The target was a polymerase nucleotidyl transferase domain-containing protein.

Target sequence: MNKDNILKILKSHLPFIRTRFYVKDIGIFGSFVRKEEHETSDIDILVDIEDGHHDLFNYLRLRYYLEELFDTKVDLVIKESVKSKIRERIFREVVYA

Starting minibinder sequence: MLLEQMEYRVRMVRRFLAENADRAPESDVRELRSLLSQADTADYDELKRLLARMERIAVRIMQ

The predicted pose of the binder on its target:
């Protein structure tokens, strides 16, 4: 699984993801974007969720959906949670579907 | 995993517990309360482990 394959899969499922999980934007960052991934690398995913839908139920169901979709562990990061100095690096690196 | 993201997830668990304590099994509520208390002073590696456990319990409650 590489960056281009992950993005292709995300794009093909994007209408469902938006509607089912209240997602405004979704993208990948980290080792898959930098092409530093290993066989067991988690997929780093940044998600922007609609206001009012940042509850645990929505978060966990989305994470499990993505893990099943990719058959790989997903490190699902909510955009709102990223407020410190690492924010700029992530936002510069992220590739949106 | 970012520490800020883990702290955010702890807040989601705390809110989940507050909303579901009256309807969830007493043993699950007690365990979540204990894990949340431990999370307040956990280092990075322990917080990661605690979150995984808390989220598994929450999934069980939601089913």
């Amino acid at each position: 699984m590489n960056k281009d394959n992950i993005l292709k899969i995300l794009k093909s499922h994007l209408p469902f993801i938006r509607t089912r999980f209240y997602v405004k934007d979704i993208g990948i960052f980290g080792s898959f974007v930098r092409k530093e991934e290993h066989e067991t690398s988690d997929i780093d995913i940044l998600v922007d969720i609609e206001d009012g839908h940042h509850d645990l139920f929505n978060y966990l169901r989305l994470r499990y959906y993505l893990e099943e979709l990719f058959d790989t562990k997903v490190d699902l990061v909510i955009k709102e949670s990223v407020k410190s100095k690492i924010r700029e690096r992530i936002f510069r690196e992220v590739v949106y579907a | 995993m970012l520490l800020e993201q883990m702290e955010y997830r702890v807040r989601m668990v705390r809110r989940f517990l507050a909303e579901n304590a009256d309807r969830a099994p007493e043993s699950d509520v007690r365990e979540l309360r204990s894990l949340l208390s431990q999370a307040d002073t956990a280092d990075y590696d322990e917080l990661k482990r605690l979150l995984a456990r808390m989220e598994r319990i929450a999934v069980r409650i939601m089913q």

All structures, and all judgments of how a change affected binding, were computed rather than measured.

The first variant was p.Leu2Glu, and the predicted direction of binding was downward. Leu2, in the binder's N-terminal loop, had rested against target Val82 and Ile86. Glutamate gave up both contacts and lay near target Asp75. Trading a hydrophobic fit for two neighboring negative charges probably accounted for the loss.

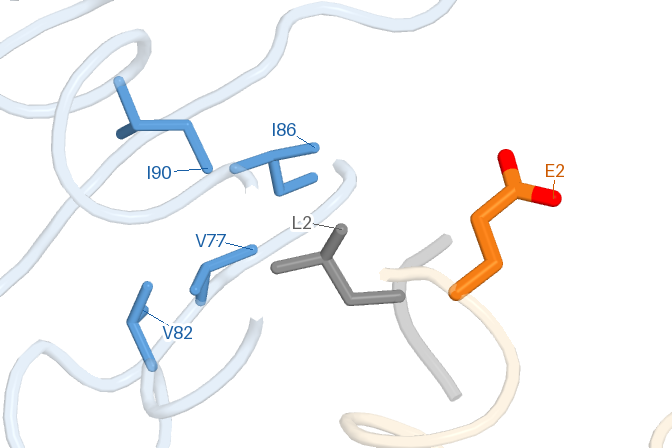
The change p.Leu2Glu, with the old side chain in gray, the new one in orange, and target Val77, Val82, Ile86 and Ile90 in blue. The close-ups each come from a single predicted structure, whose polar contacts are dashed; the text goes by what most predictions agree on, which may be fewer bonds.

If p.Tyr8Glu + p.Val59Ser went ahead, the prediction ran, the incumbent (the best design so far) would remain by far the better binder. In binder helix 1, Tyr8 had lain against target Ile78 and Ser81 and hydrogen-bonded to Glu80; glutamate kept only the Ser81 contact. In helix 3, serine replaced valine's packing against target Tyr64 with a hydrogen bond. Binder Gln5 also lost its bond to target Tyr59. Removing the aromatic ring was a plausible cause, but neither change was tested alone.

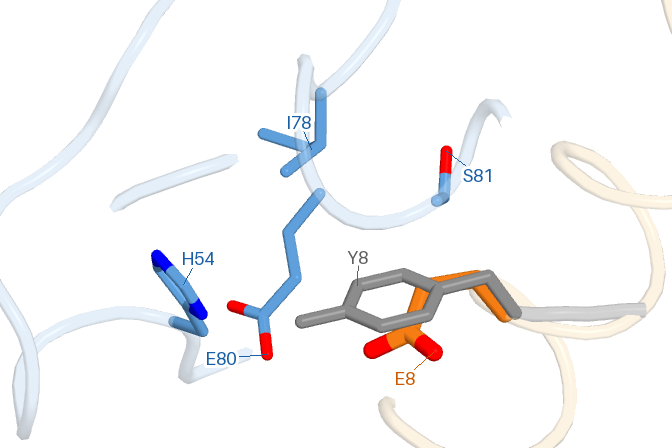
The change p.Tyr8Glu beside target His54, Ile78, Glu80 and Ser81.

Modeling suggested that, upon p.Glu55Gly, the binder lost a great deal of affinity. Glu55, in helix 3, had leaned on target Leu60 and formed a salt bridge with Arg63, whereas glycine only grazed Leu60 and Tyr64. Hydrogen bonds from binder Glu4 to the target's Lys83 backbone and from binder Gln5 to target Tyr59 disappeared too. The missing charge pair probably mattered, and glycine's flexibility may also have loosened the helix.

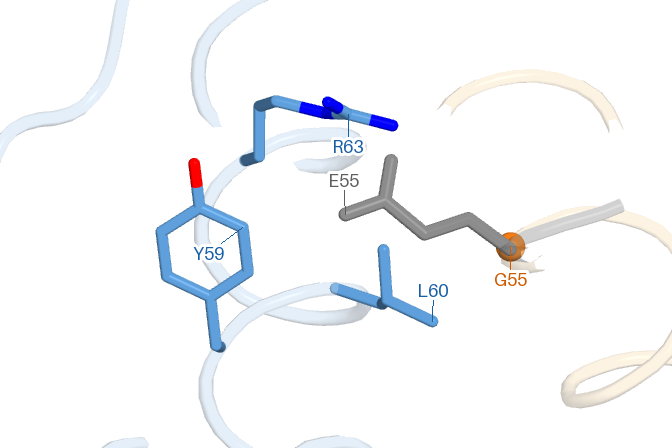
The change p.Glu55Gly with target Tyr59, Leu60 and Arg63.

Put simply, p.Glu4Arg + p.Val13Ile was predicted to make the binder stick far less tightly. Both positions lay in helix 1. Glu4 had hydrogen-bonded to the backbone of target Lys83 and Ser84 and to the Ser84 side chain. A carboxylate can accept bonds from backbone amides, which an arginine side chain cannot, and Arg4 found no lasting partner. Ile13 touched target Leu56 as valine had. Binder Leu2 also left target Val82 and Ile86, while binder Met1 settled against target Phe29, Val77 and Ile86. The contacts pointed toward position 4 without proving it responsible.

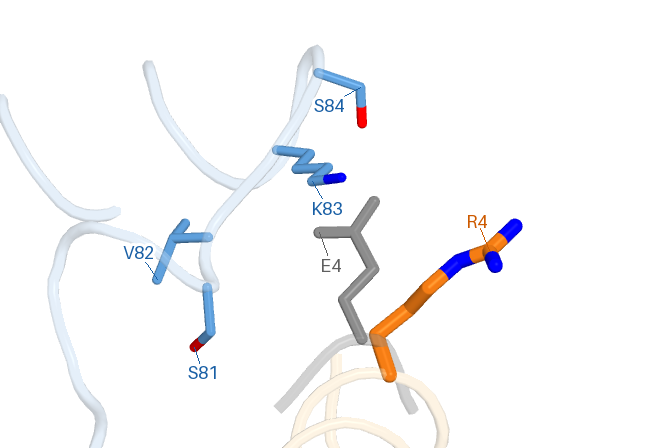
The change p.Glu4Arg near target Ser81, Val82, Lys83 and Ser84.

For p.Glu4Asp + p.Gln5Tyr, the computed binding verdict was unfavorable. Aspartate kept the charge and touched target Lys83, but made none of glutamate's hydrogen bonds, perhaps because it was one carbon shorter. Next along helix 1, Tyr5 preserved glutamine's bonds to target Tyr59 and the Leu76 backbone, and lay against Leu76 as well as Val77. The lost bonds made position 4 the likelier culprit, although the two effects could not be separated.

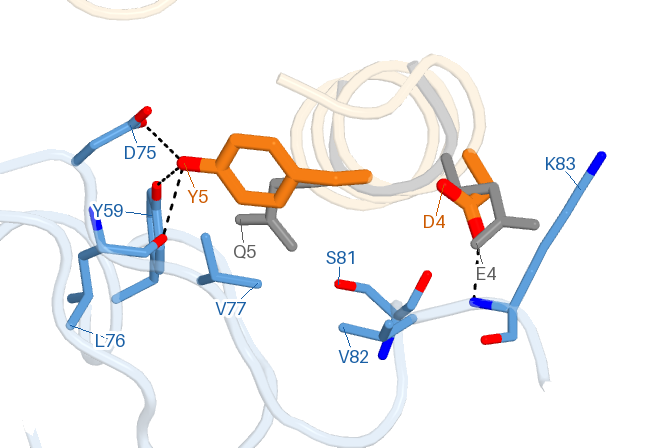
The changes p.Glu4Asp + p.Gln5Tyr among target Tyr59, Leu76, Val77, Ser81 and Lys83.

With p.Leu2Ala, predicted binding moved downward. Alanine made no persistent contact where leucine had reached target Val82 and Ile86. Binder Met1 moved onto target Phe29, Val77 and Ile86 without making up the difference, and binder Gln5 lost its bond to target Tyr59. Since alanine added no charge, the result suggested that position 2 needed hydrophobic bulk in its own right.

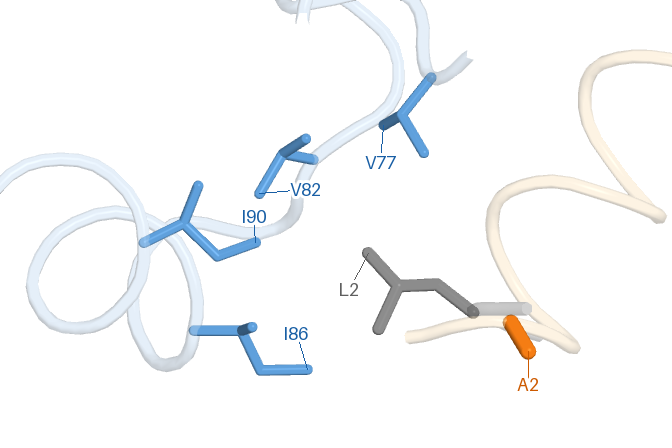
The change p.Leu2Ala with target Val77, Val82, Ile86 and Ile90.

If p.Gln5Glu were adopted, the variant was expected to roughly match the incumbent as a binder. Glutamate dropped the hydrogen bonds to target Tyr59 and the Leu76 backbone, stayed against Val77 and also met Ser81. Elsewhere, binder Glu4 gained contact with target Val82, and binder Met62 with target Leu56. Either the lost bonds were worth little or the new packing offset them. The change was not carried forward.

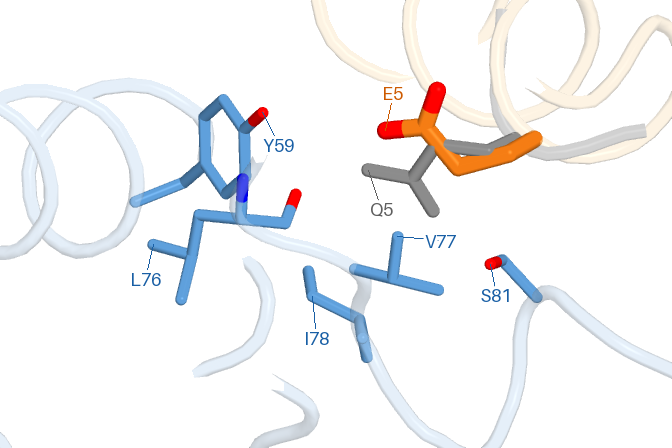
The change p.Gln5Glu beside target Tyr59, Leu76, Val77, Ile78 and Ser81.

Upon p.Met1Arg + p.Glu55Trp, the modeled affinity fell sharply. The binder's N-terminal Met1 had touched target Asp75 and bonded to it through its own backbone; arginine held no stable contact. Tryptophan spread across target Leu56, Tyr59, Leu60 and Arg63 but could not replace the salt bridge. Binder Gln5 switched its hydrogen bonding to target Asp75, and binder Arg9 gained a salt bridge to that residue and a bond to target Tyr59. These additions apparently failed to repay the losses, whichever change cost more.

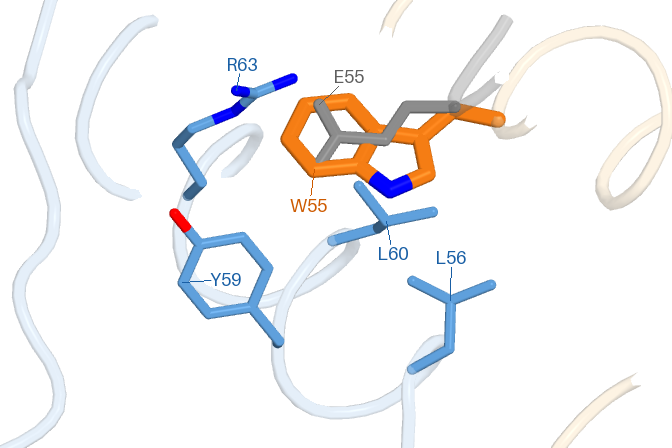
The change p.Glu55Trp with target Leu56, Tyr59, Leu60 and Arg63.

In plain terms, p.Glu4Arg + p.Met62Lys gave a much looser predicted grip. Arg4 brushed against target Lys83 but lacked glutamate's hydrogen bonds. In helix 3, Lys62 kept methionine's contact with target Phe57, though it brought a charge to a nonpolar neighbor. Binder Leu2 again lost its hydrophobic partners while Met1 gained some. Both variants carrying Arg4 thus fared badly, but each included a second change.

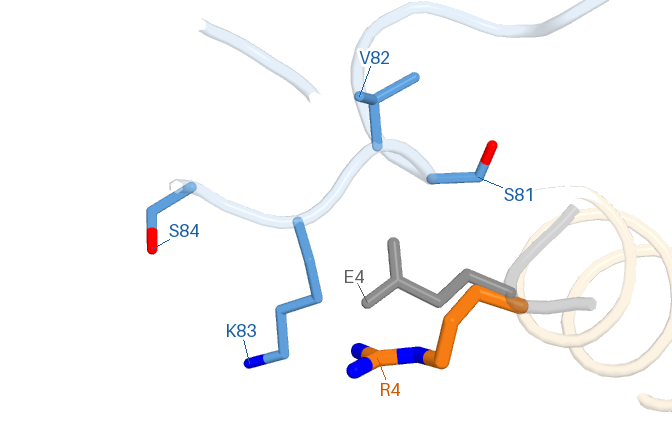
The change p.Glu4Arg alongside target Ser81, Val82, Lys83 and Ser84.

For p.Met12Phe, the predicted binding verdict was strongly unfavorable. Met12, in helix 1, had nestled among target Leu56, Tyr59 and Ile78. Phenylalanine kept these neighbors and added His54 and Asp55, yet binder Leu2 lost target Val82 and binder Glu4 lost its bond to the target's Lys83 backbone. The rigid ring may have fitted poorly where flexible methionine could adapt, nudging the rest of the helix. Touching more of the target did not guarantee a better fit.

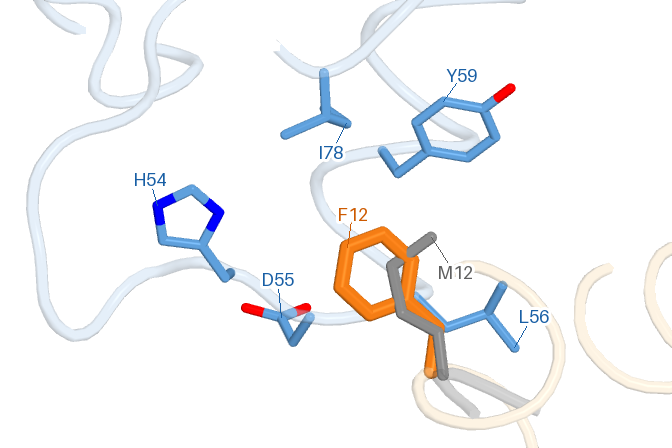
The change p.Met12Phe among target His54, Asp55, Leu56, Tyr59 and Ile78.

For p.Glu4Ile, the computed direction of binding was downward. Isoleucine only skimmed target Ser81, Lys83 and Ile86, and its hydrocarbon side chain could not reproduce the bonds to Lys83 and Ser84. Binder Met1 gained target Phe29, Ile86 and Ile90 as binder Leu2 lost its contacts. This variant isolated position 4 and supported the inference that a hydrogen-bond acceptor of sufficient reach suited it.

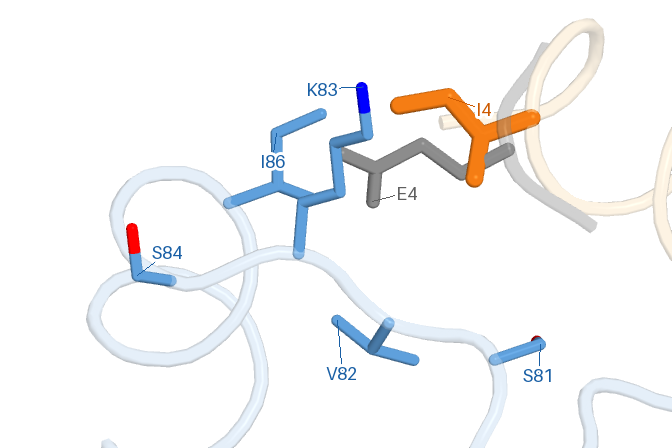
The change p.Glu4Ile near target Ser81, Val82, Lys83, Ser84 and Ile86.

Had p.Leu3Phe + p.Glu7Leu gone ahead, the incumbent would have been about equaled in predicted binding. Neither of these helix 1 positions engaged the target consistently, before or after, so the added hydrophobic surface presumably had nothing to bury itself against. The starting design remained the incumbent.

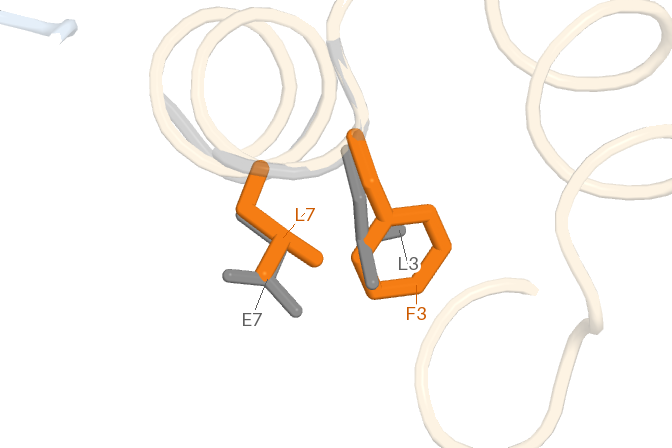
The changes p.Leu3Phe + p.Glu7Leu, with no target residue near enough to be drawn.

Modeling indicated that p.Met1Tyr + p.Leu2Asn cost the binder much affinity. Tyr1 abandoned methionine's interactions with target Asp75 and covered the hydrophobic patch of Phe29, Val77, Ile86 and Ile90. Asn2 lost leucine's hold on target Val82 and Ile86 and scarcely reached Asp75. The changes were not separated, but the result fitted the idea that nonpolar packing from position 1 was a poor substitute for packing from position 2.

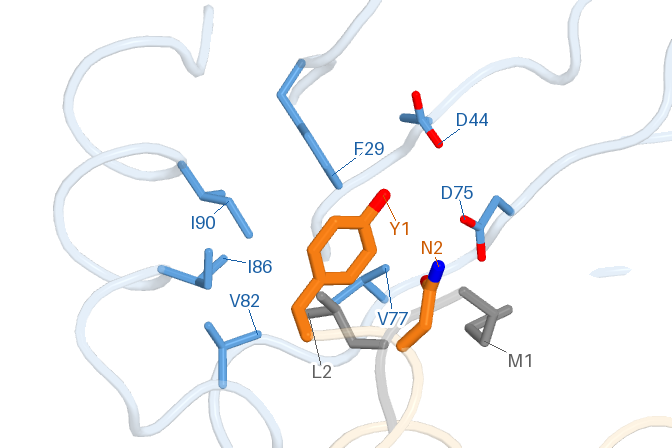
The changes p.Met1Tyr + p.Leu2Asn, with the old binder laid onto the new pose, near target Phe29, Asp75, Val77, Val82, Ile86 and Ile90.

Put simply, p.Leu2Ile + p.Val59Thr was predicted to make the binder stick more tightly. Ile2 kept target Ile86 and exchanged Val82 for Val77, offering leucine's hydrophobic bulk in a different shape. Thr59 both lay against target Tyr64 and hydrogen-bonded to it. With a methyl and a hydroxyl group, threonine combined what valine and serine had each done there. Either change or both could have supplied the gain, and both were carried forward in the new incumbent.

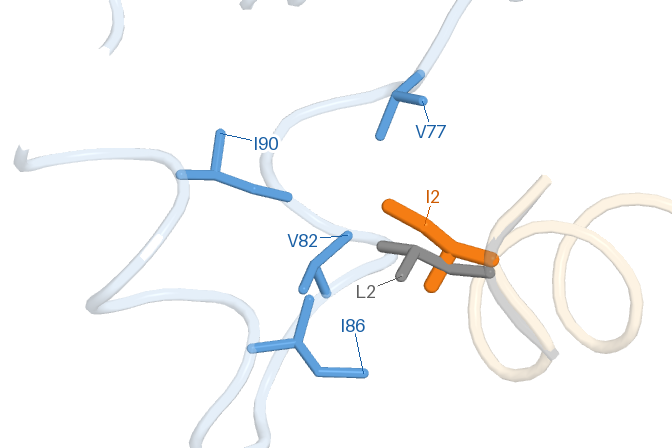
The change p.Leu2Ile with target Val77, Val82, Ile86 and Ile90.

For p.Gln5Asn, the computed binding verdict was favorable. In the new incumbent, Gln5 had touched target Val77 and hydrogen-bonded to Tyr59, Ser81 and the backbone of Leu76 and Ile78. Asparagine gave up only the Tyr59 bond and added packing against Ser81. Binder Ile2 gained target Phe29, binder Tyr8 gained target His54, and binder Met62 traded target Leu60 for Leu56. An amide can both donate and accept hydrogen bonds, which suits an exposed strand backbone, and the shorter one may have let the helix sit more snugly. This variant became the incumbent.

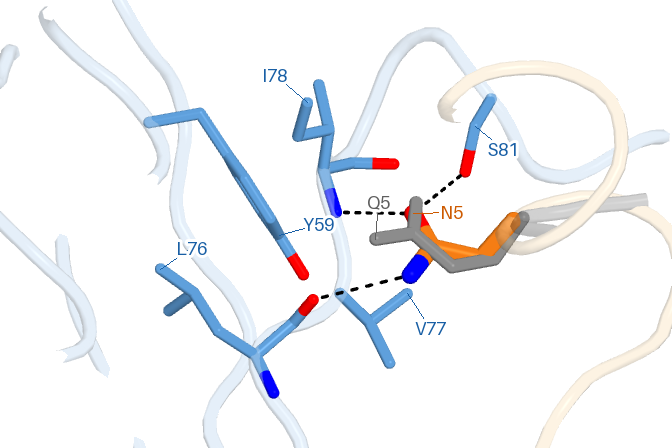
The change p.Gln5Asn beside target Tyr59, Leu76, Val77, Ile78 and Ser81.

With p.Glu4Tyr + p.Glu55Asp, predicted binding moved steeply downward. Tyr4 lay against target Ser81, Lys83 and Ile86 but lost glutamate's bond to the Lys83 backbone. Asp55 retained both the contact with target Leu60 and the salt bridge to Arg63. Binder Ile2 came away from target Phe29 and Val77, and binder Asn5 lost its packing against target Ser81, although binder Tyr8 gained a bond to target Glu80. Disruption around position 4 seemed the likelier cause, but a cost from the shorter Asp55 could not be excluded. Neither change was kept.

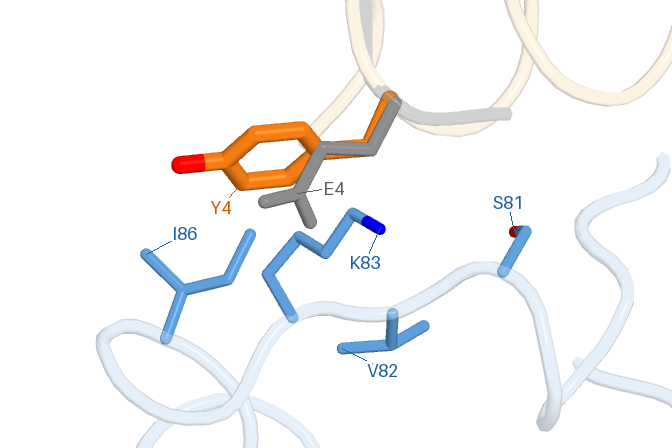
The change p.Glu4Tyr near target Ser81, Val82, Lys83 and Ile86.

The best design overall carried p.Leu2Ile + p.Gln5Asn + p.Val59Thr and was predicted to bind far better than the starting design.

Final sequence: MILENMEYRVRMVRRFLAENADRAPESDVRELRSLLSQADTADYDELKRLLARMERIATRIMQ

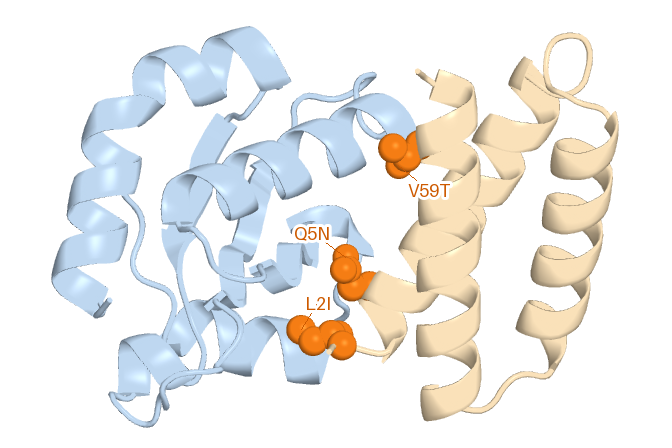
The whole final complex, with the target in pale blue, the binder in pale orange and the side chains that differ from the start as orange spheres.

The predictions favored an interface carried by the binder's N-terminal loop and helices 1 and 3. Near the N-terminus, they preferred a bulky aliphatic side chain at position 2 for the target patch around Phe29 and Val77, glutamate at 4 for the target's Lys83 backbone, and a short amide at 5 for the target strand at Leu76 and Ile78. Flexible methionine was preferred at 12, among target Leu56, Tyr59 and Ile78, and glutamate at 55, opposite target Arg63. Tyrosine at 8, against target Ile78, and threonine at 59, against target Tyr64, were also favored, though only on the evidence of paired changes. Binder Val13, Phe16 and Met62 completed the nonpolar cover of target Leu56 but were never tested alone.

The predictions argued against a small or polar residue at binder position 2, any of the tested replacements for Glu4, phenylalanine at 12, and loss of the salt bridge at 55. Extra hydrophobic surface at positions 3 and 7 offered no clear predicted benefit.